# Side-chain swaps in a minibinder against an Asp23/Gls24 family protein

Target, an envelope stress response protein from Actinomycetota: MKKGTVVLQESDLGKVAISTDAIATIAGRAVDESFGVVDQAGRRGPLRLLRRGRDDRGVRVRETGGGLALELHVVVDYGINLGEVTAMVRSRVVYEVERHTGLVVASVEVHVDDARRAE

Starting binder, 64 residues: MIVILRVFMKDGDEDILFLEIDFNPDDYTVKVEDGKLYYRDKESGKVRIFELPEDASMRVEYRN

In silico complex, binder last:
């Protein structure tokens, strides 16, 4: 029994599954590489000590009937265009997740939890 | 006989599971070439392709 996986194919003869921890990690890397993002919410500070696994890192992954639903929590550079940053984050996350997993990303919610001045 | 192929990736210093394929080699072939994993159904000819993470590693097990 494999908890925390998305099953792409299952039959008497074979099974293919992708780990949701890996999806979250791939998405988190894509967020980190996006221009204008300075951190992921919940990645640092006191709440990090209460983390219960990888889904505390500012990326939540759910499987829906239409594909993956991703919830991203980001901290952005102060004064940047939020529309541009969130669109870029979404586009990069979708690209990276789909190319590595072959799964369809049905939705992406980008939550801007804080803004900080980048150095 | 079932072959269990597990592909791992790094999260920091830790290995985490990326992909698991449980298959009967009489019915499926698995090939890794140029950073991609190809999972082919021998009968239908259909192929699934996964672009492996750059830090990927693989482990193979067998199940009776």
């Amino acid at each position: 029994m494999k908890k925390g996986t998305v099953v792409l194919q299952e039959s008497d003869l074979g099974k293919v599954a992708i780990s949701t921890d890996a999806i979250a990690t791939i998405a988190g890397r894509a967020v980190d590489e996006s221009f204008g993002v300075v951190d992921q919410a919940g990645r640092r500070g006191p709440l990090r000590l209460l983390r219960r696994g990888r889904d505390d890192r500012g990326v939540r992954v759910r499987e829906t009937g239409g594909g993956l639903a991703l919830e991203l929590h980001v901290v952005v550079d102060y004064g940047i265009n939020l529309g541009e940053v969130t669109a870029m984050v979404r586009s990069r996350v979708v690209y990276e997740v789909e190319r590595h997993t072959g799964l369809v990303v049905a939705s992406v919610e980008v939550h801007v939890d804080d803004a900080r001045r980048a150095e | 006989m079932i072959v269990i192929l597990r592909v791992f990736m790094k999260d920091g210093d830790e290995d985490i599971l990326f992909l698991e394929i449980d298959f009967n080699p009489d019915d499926y072939t698995v090939k890794v070439e140029d950073g991609k994993l190809y999972y082919r159904d021998k009968e239908s000819g259909k192929v699934r392709i996964f672009e492996l993470p750059e830090d990927a590693s693989m482990r193979v097990e067998y199940r009776n």

The site spanned target strands around Leu8 and Val16, a helix bearing Ala22, Thr25 and Ile26, and patches near Arg54 and His100. The binder's second strand paired with the target's backbone at Lys15, Ala17 and Ser19. Every structure and outcome here was predicted by computation, without experimental checks.

All swaps were in the binder. Each design was compared with the baseline, the best design up to that point.

## Phe18→Val, Asp22→Tyr, Phe50→Arg

Phe18 and Phe50 both packed against target Ile18 and its neighbors, while Asp22 paired with target Lys15. This variant lost predicted affinity. The model could not place it reliably. Losing two aromatic rings probably stripped the hydrophobic interface, though no swap was isolated.

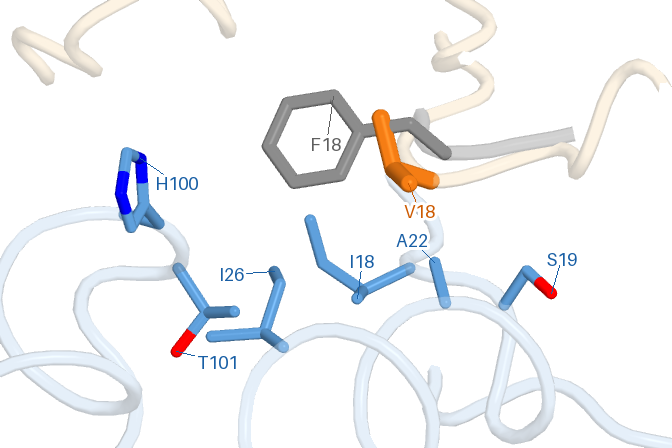
Phe18→Val overlaid on the earlier pose near target Ile18, Ala22 and Ile26, with the old side chain gray, the new orange and target residues blue. These views use one predicted model apiece and draw its polar contacts as dashes; the text goes by what most predictions agree on, which may be fewer bonds.

## Asp11→Ala, Glu20→Gln

Asp11 formed salt bridges with target Arg54 and Arg57; Glu20 paired with target Ala17. The predicted effect on binding was neutral. Ala11 only grazed target Thr25, while Gln20 kept the pairing and touched target Met1. The salt bridges seemed dispensable, perhaps because water competes for exposed charges.

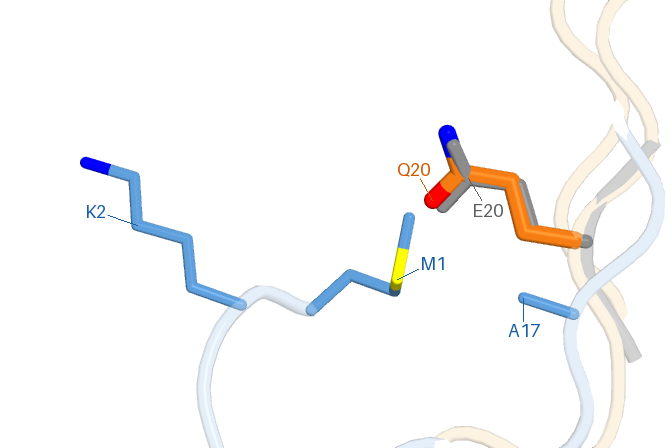
Glu20→Gln with target Met1 and Ala17.

## Met9→Lys

Met9 lay against Ala22, Thr25 and Ile26 on the target helix. The modelled result was a loss in affinity. No dependable binding pose emerged. Lysine has similar reach, but its charge probably suited this largely nonpolar patch poorly.

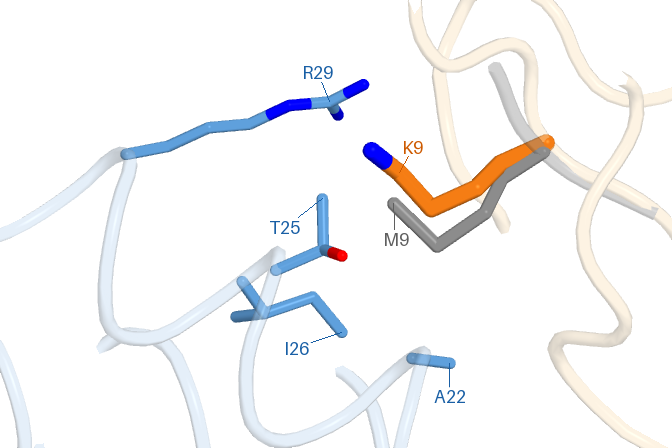
Met9→Lys overlaid on the earlier pose near target Ala22, Thr25 and Ile26.

## Met9→Arg, Leu19→Trp

Met9 covered the same helix patch, and Leu19 touched target Ile18. Against the baseline, predicted binding was reduced. The docking was again uncertain. A charge at position 9 could explain this, although the bulky tryptophan may have contributed.

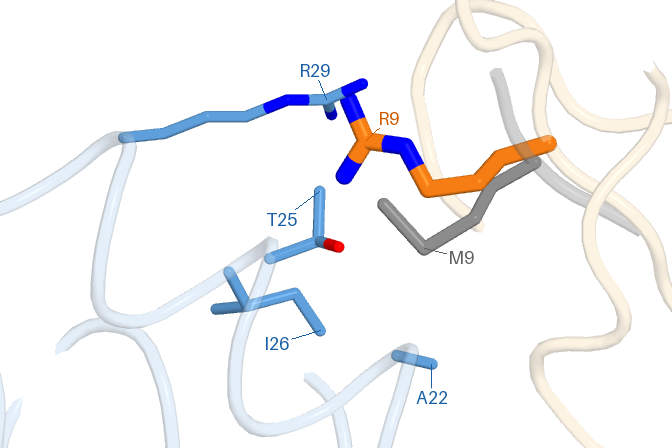
Met9→Arg overlaid on the earlier pose near target Ala22, Ile26 and Arg29.

## Arg6→Asp

Arg6, on the first strand, had no lasting contact with the target. The variant kept its predicted affinity. Asp6 made none either, which likely explained why reversing the charge mattered so little.

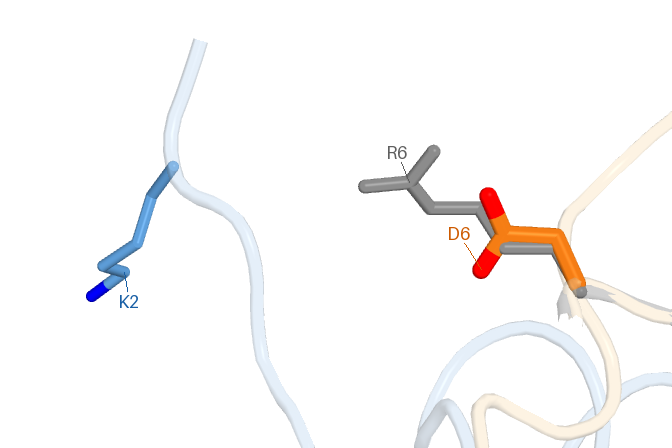
Arg6→Asp with target Lys2.

## Phe18→Leu, Tyr39→Leu, Arg63→Met

Phe18 touched target Ile18, Ala22, Ile26 and His100, Tyr39 touched target Val16, and Arg63 had no stable partner. The computed effect on binding was neutral. Leu18 retained its backbone pairing with target Ser19 but packed only on Ala22; Leu39 brushed target Gln9 and Val16, and Met63 stayed clear. Leucine's hydrophobic bulk apparently sufficed despite the thinner packing.

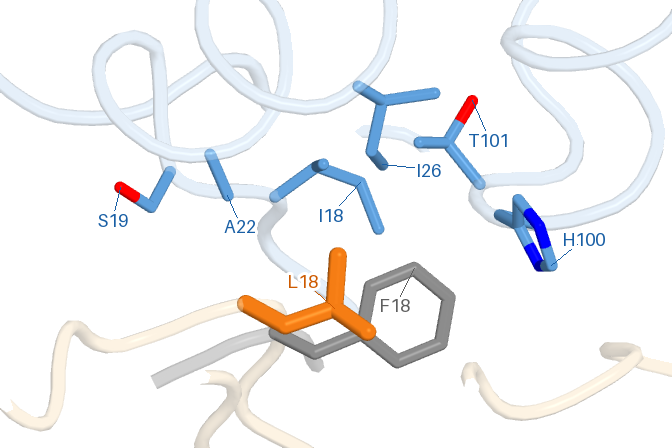
Phe18→Leu with target Ile18, Ser19, Ala22 and Ile26.

## Asp22→Glu, Asp27→Tyr

Asp22 paired with target Lys15, and Asp27, in a loop, rested on target Leu13. The prediction was a large gain in affinity. Both contacts persisted. Binder Asn24 now also packed on Leu13, and binder Tyr39 hydrogen-bonded to target Gln9 as binder Arg48 released it. An aromatic ring plausibly suited leucine better than a carboxylate had, but the swaps were not separated. This became the baseline.

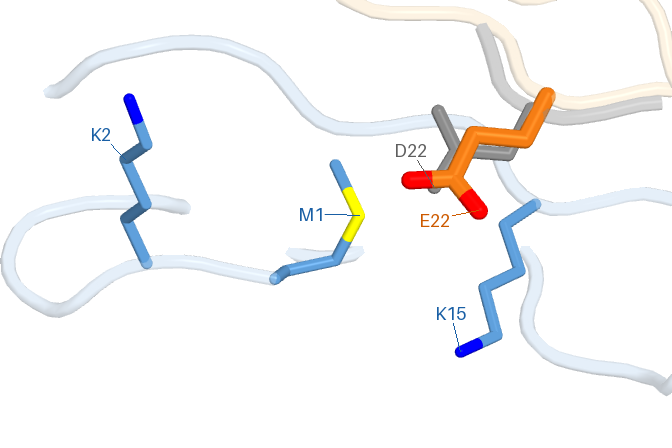
Asp22→Glu with target Lys2 and Lys15.

## Phe50→Leu, Glu51→Gln

Phe50 sat among target Leu8, Val16, Ile18 and Thr101; Glu51 formed a salt bridge with target Arg99. Predicted binding fell below the baseline. Leu50 reached only Leu8 and Thr101, while Gln51 kept a backbone bond to Arg99 without the charge pair. An underfilled hydrophobic pocket was one possible cause.

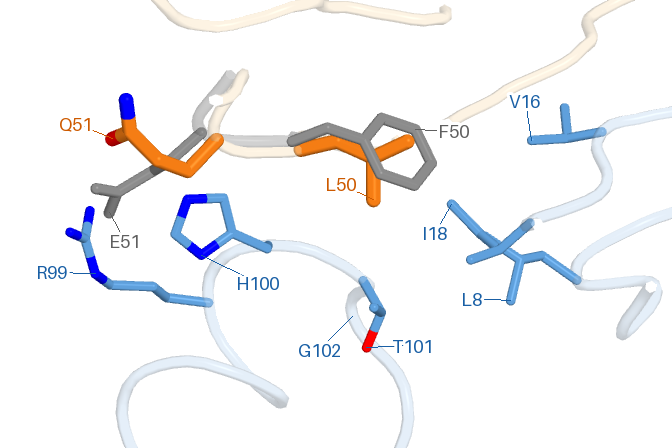
Phe50→Leu and Glu51→Gln with target Leu8, Val16, Ile18 and Arg99.

## Met9→Val, Tyr27→Lys

Met9 packed on the target helix and Tyr27 on target Leu13. The variant lost much of its predicted affinity. Its position on the target was unresolved. Valine may have been too short and lysine a poor partner for leucine; either could have been responsible.

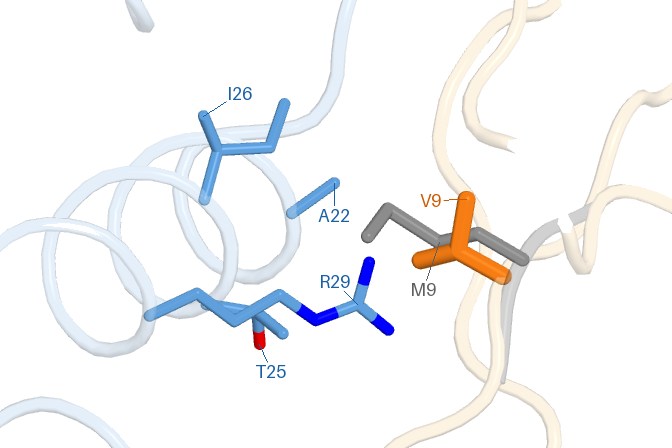
Met9→Val with target Ala22, Thr25 and Ile26.

## Glu20→Leu

Glu20 held target Ala17 through its backbone. The effect on modelled binding was neutral. Leu20 made the same bond, suggesting that the main chain did the work here.

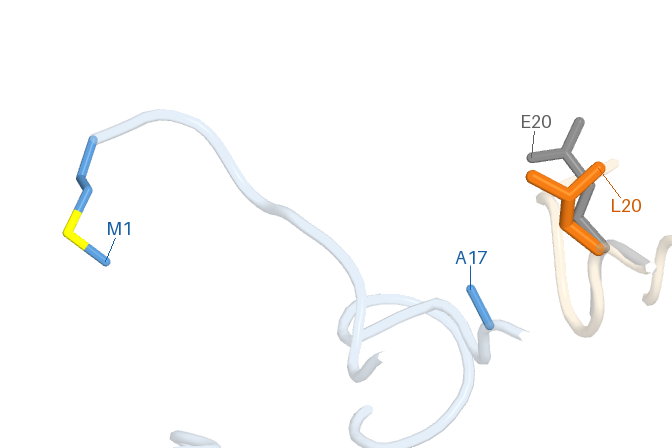
Glu20→Leu with target Met1 and Ala17.

## Phe50→Tyr

Phe50 occupied the pocket lined by target Leu8, Val16, Ile18 and Thr101. The computed outcome was a large loss in affinity. Tyr50 no longer touched Ile18, and binder Glu14 lost its salt bridge to target Arg54. The added hydroxyl probably fitted badly in a snug, nonpolar space.

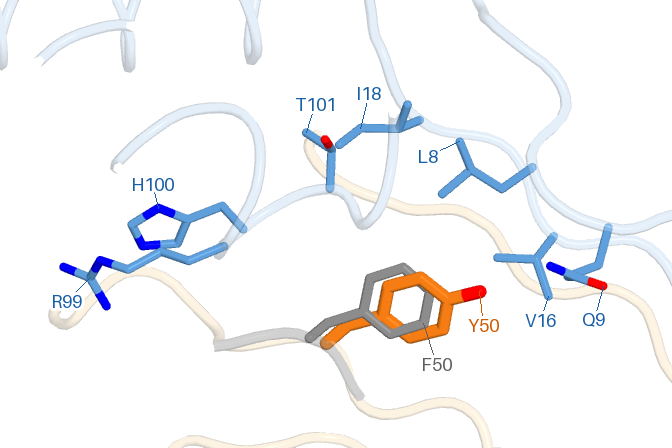
Phe50→Tyr with target Leu8, Val16, Ile18 and Thr101.

## Tyr27→Leu, Tyr28→Gly, Phe50→Gln

Both tyrosines touched target Leu13, Tyr28 also hydrogen-bonded to target Gln9, and Phe50 filled its pocket. Relative to the baseline, predicted binding was weaker. Leu27 stayed on Leu13, but Gly28 scarcely reached it, and Gln50 traded its packing for a hydrogen bond to the backbone of target His100. Lost nonpolar contact was the likely cost.

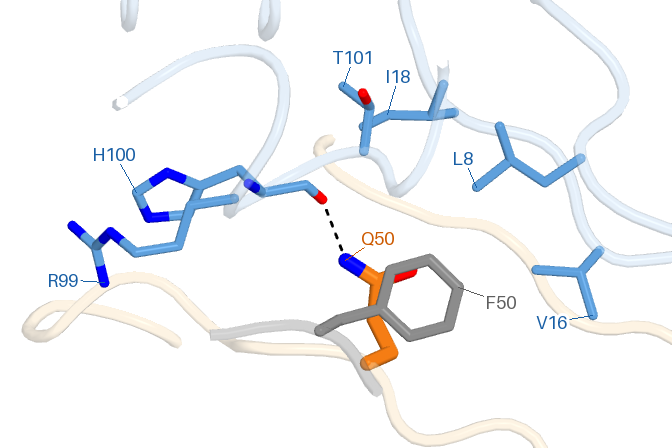
Phe50→Gln with target Leu8, Ile18 and His100.

## Asp11→Glu, Ile21→Met, Arg48→Lys

Asp11 bridged to target Arg54 and Arg57, Ile21 touched target Val16, and Arg48 packed on target Leu8 and bonded to its backbone. The variant lost predicted affinity. Glu11 kept both bridges and bonded to target Thr25, and Met21 stayed on Val16. Lys48, however, lost its hold, and binder Phe50 left Val16. Those losses may have outweighed the new bond.

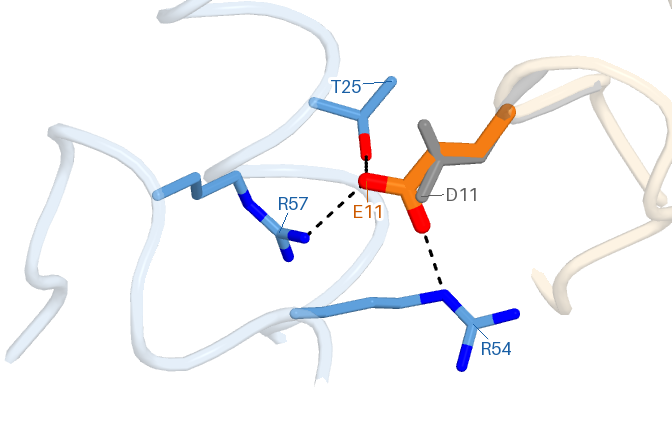
Asp11→Glu with target Thr25, Arg54 and Arg57.

## Val32→Thr, Glu51→Gln

Val32 had no persistent target contact, and Glu51 was salt-bridged to target Arg99. The predicted effect on binding was favorable. Thr32 remained off the interface. Gln51 hydrogen-bonded to Arg99 and packed on target His100, which binder Pro53 now touched too, while binder Asp11 lost its bridge to target Arg54. Closer packing may have helped, and the result pointed to Leu50 as the earlier liability beside Gln51. Both swaps were carried forward.

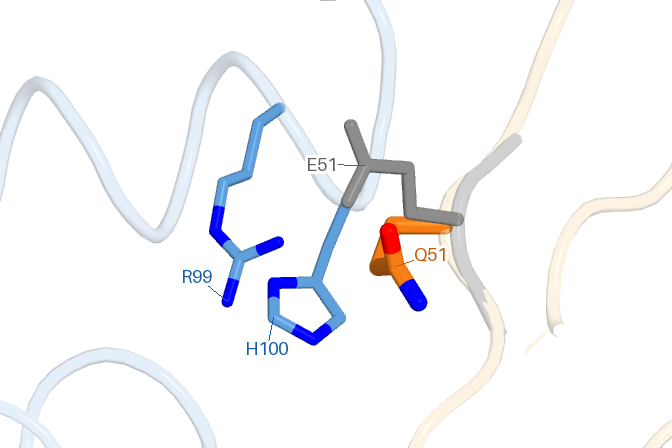
Glu51→Gln with target Arg99 and His100.

## Leu5→Ile, Glu20→Leu, Ile21→Leu

Leu5 had no regular target partner, Glu20 paired with target Ala17, and Ile21 touched target Val16. The modelled result was a gain in affinity. The new residues kept those roles, and binder Phe50 regained Val16. Subtle repacking was plausible, since Leu20 alone had been neutral, but the contacts did not settle the cause. All three entered the baseline.

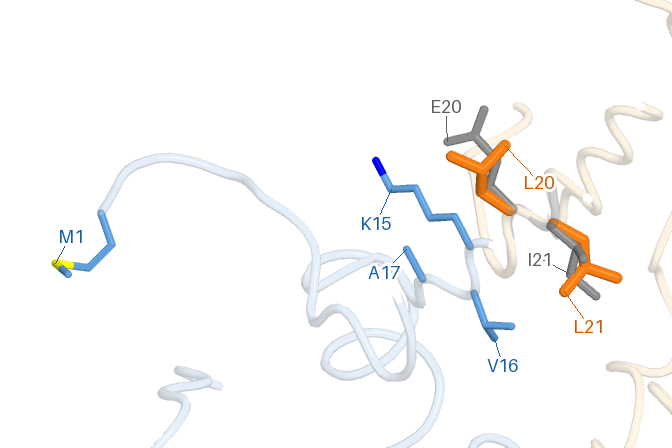
Glu20→Leu and Ile21→Leu with target Val16 and Ala17.

## Asp11→Asn

By now Asp11 had only its salt bridge to target Arg57. Predicted binding improved on the baseline. Asn11 hydrogen-bonded to target Thr25, Asp56 and the backbone of Asp55, and packed on Thr25 and Arg54. An amide can donate hydrogen bonds where a carboxylate cannot, which probably suited this partly acidic loop. The swap was kept.

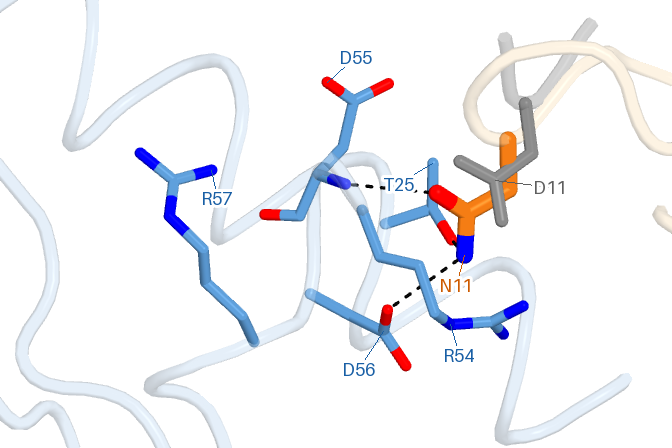
Asp11→Asn with target Thr25, Asp55 and Asp56.

## Asn11→Asp, Pro53→Phe

Asn11 held that hydrogen-bond network, and Pro53 touched target His100. The variant's predicted affinity dropped sharply. Asp11 exchanged the network for the Arg57 bridge. Phe53 reached target Ile26 as well as His100, but binder Gln51 loosened on target Arg99 and binder Asp55 lost target Arg29. The reversal undid a gain, and the ring may also have distorted the binder's loop.

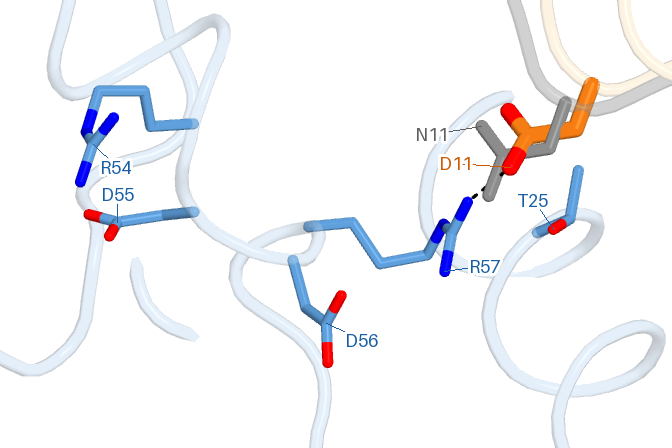
Asn11→Asp with target Thr25, Asp56 and Arg57.

## Ile2→Thr, Leu21→Phe, Tyr28→Trp

Ile2 grazed target Asp12, Leu21 touched target Val16, and Tyr28 bonded to target Gln9 and packed on Leu13 and Gly14. The computed effect on binding was strongly detrimental. Thr2 lost contact. Phe21 stayed on Val16, and Trp28 spread from Gln9 to Val16, giving up its hydrogen bond and Leu13. Binder Phe50 left Val16, suggesting that the larger rings crowded this area.

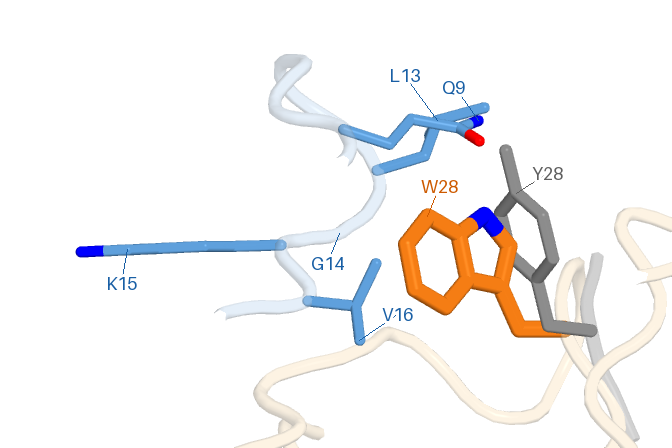
Tyr28→Trp with target Gln9, Leu13 and Val16.

## Lys10→Arg, Leu21→Ile

Lys10 bonded to target Arg29 through its backbone, and Leu21 touched target Val16. The prediction was no appreciable change in affinity. Both contacts survived, as was reasonable for such conservative swaps. The baseline stood.

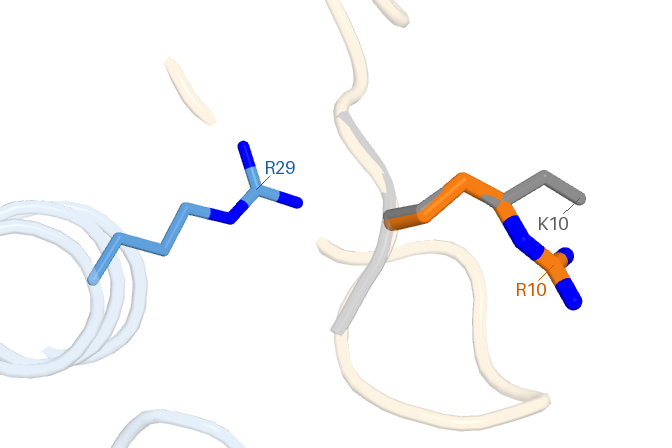
Lys10→Arg with target Arg29.

## The resulting binder

The best design was the one that introduced Asn11, and it was predicted to bind far better than the start, with a confidently modelled interface. It carried Leu5→Ile, Asp11→Asn, Glu20→Leu, Ile21→Leu, Asp22→Glu, Asp27→Tyr, Val32→Thr and Glu51→Gln.

Final binder: MIVIIRVFMKNGDEDILFLLLEFNPDYYTVKTEDGKLYYRDKESGKVRIFQLPEDASMRVEYRN

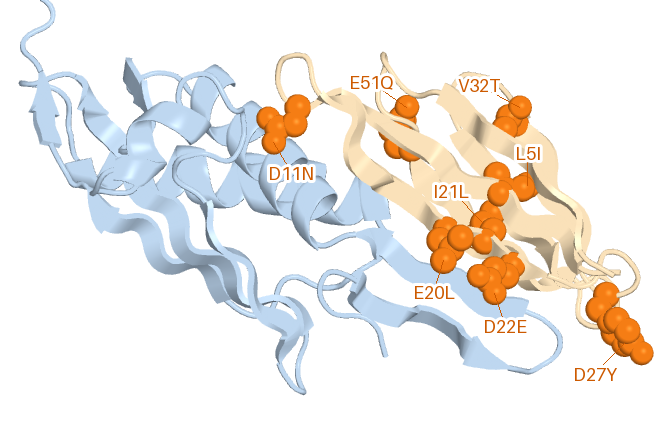
The final complex, with the target pale blue, the binder pale orange and side chains changed from the start as orange spheres.

## What the predictions favor

The predictions favored a binder strand paired with target Lys15, Ala17 and Ser19, flanked by well-fitted hydrophobic side chains. Met9 suited the target helix, and Phe50 the pocket at target Leu8, Val16 and Ile18; every design replacing either fared worse. Binder position 18 accepted Phe or Leu, position 21 Leu or Ile, and position 20 varied freely among the residues tried.

Around the edges, the favored binder placed Tyr27 and Tyr28 on target Leu13, Glu22 beside target Lys15, and Arg48 on target Leu8, though these were only tested in combinations. Neutral amides did well at polar patches: Asn11 near target Thr25 and Asp56, and probably Gln51 near target Arg99. The predictions argued against charge at binder position 9, a hydroxyl or smaller side chain at 50 and, less certainly, larger rings at 21, 28 and 53.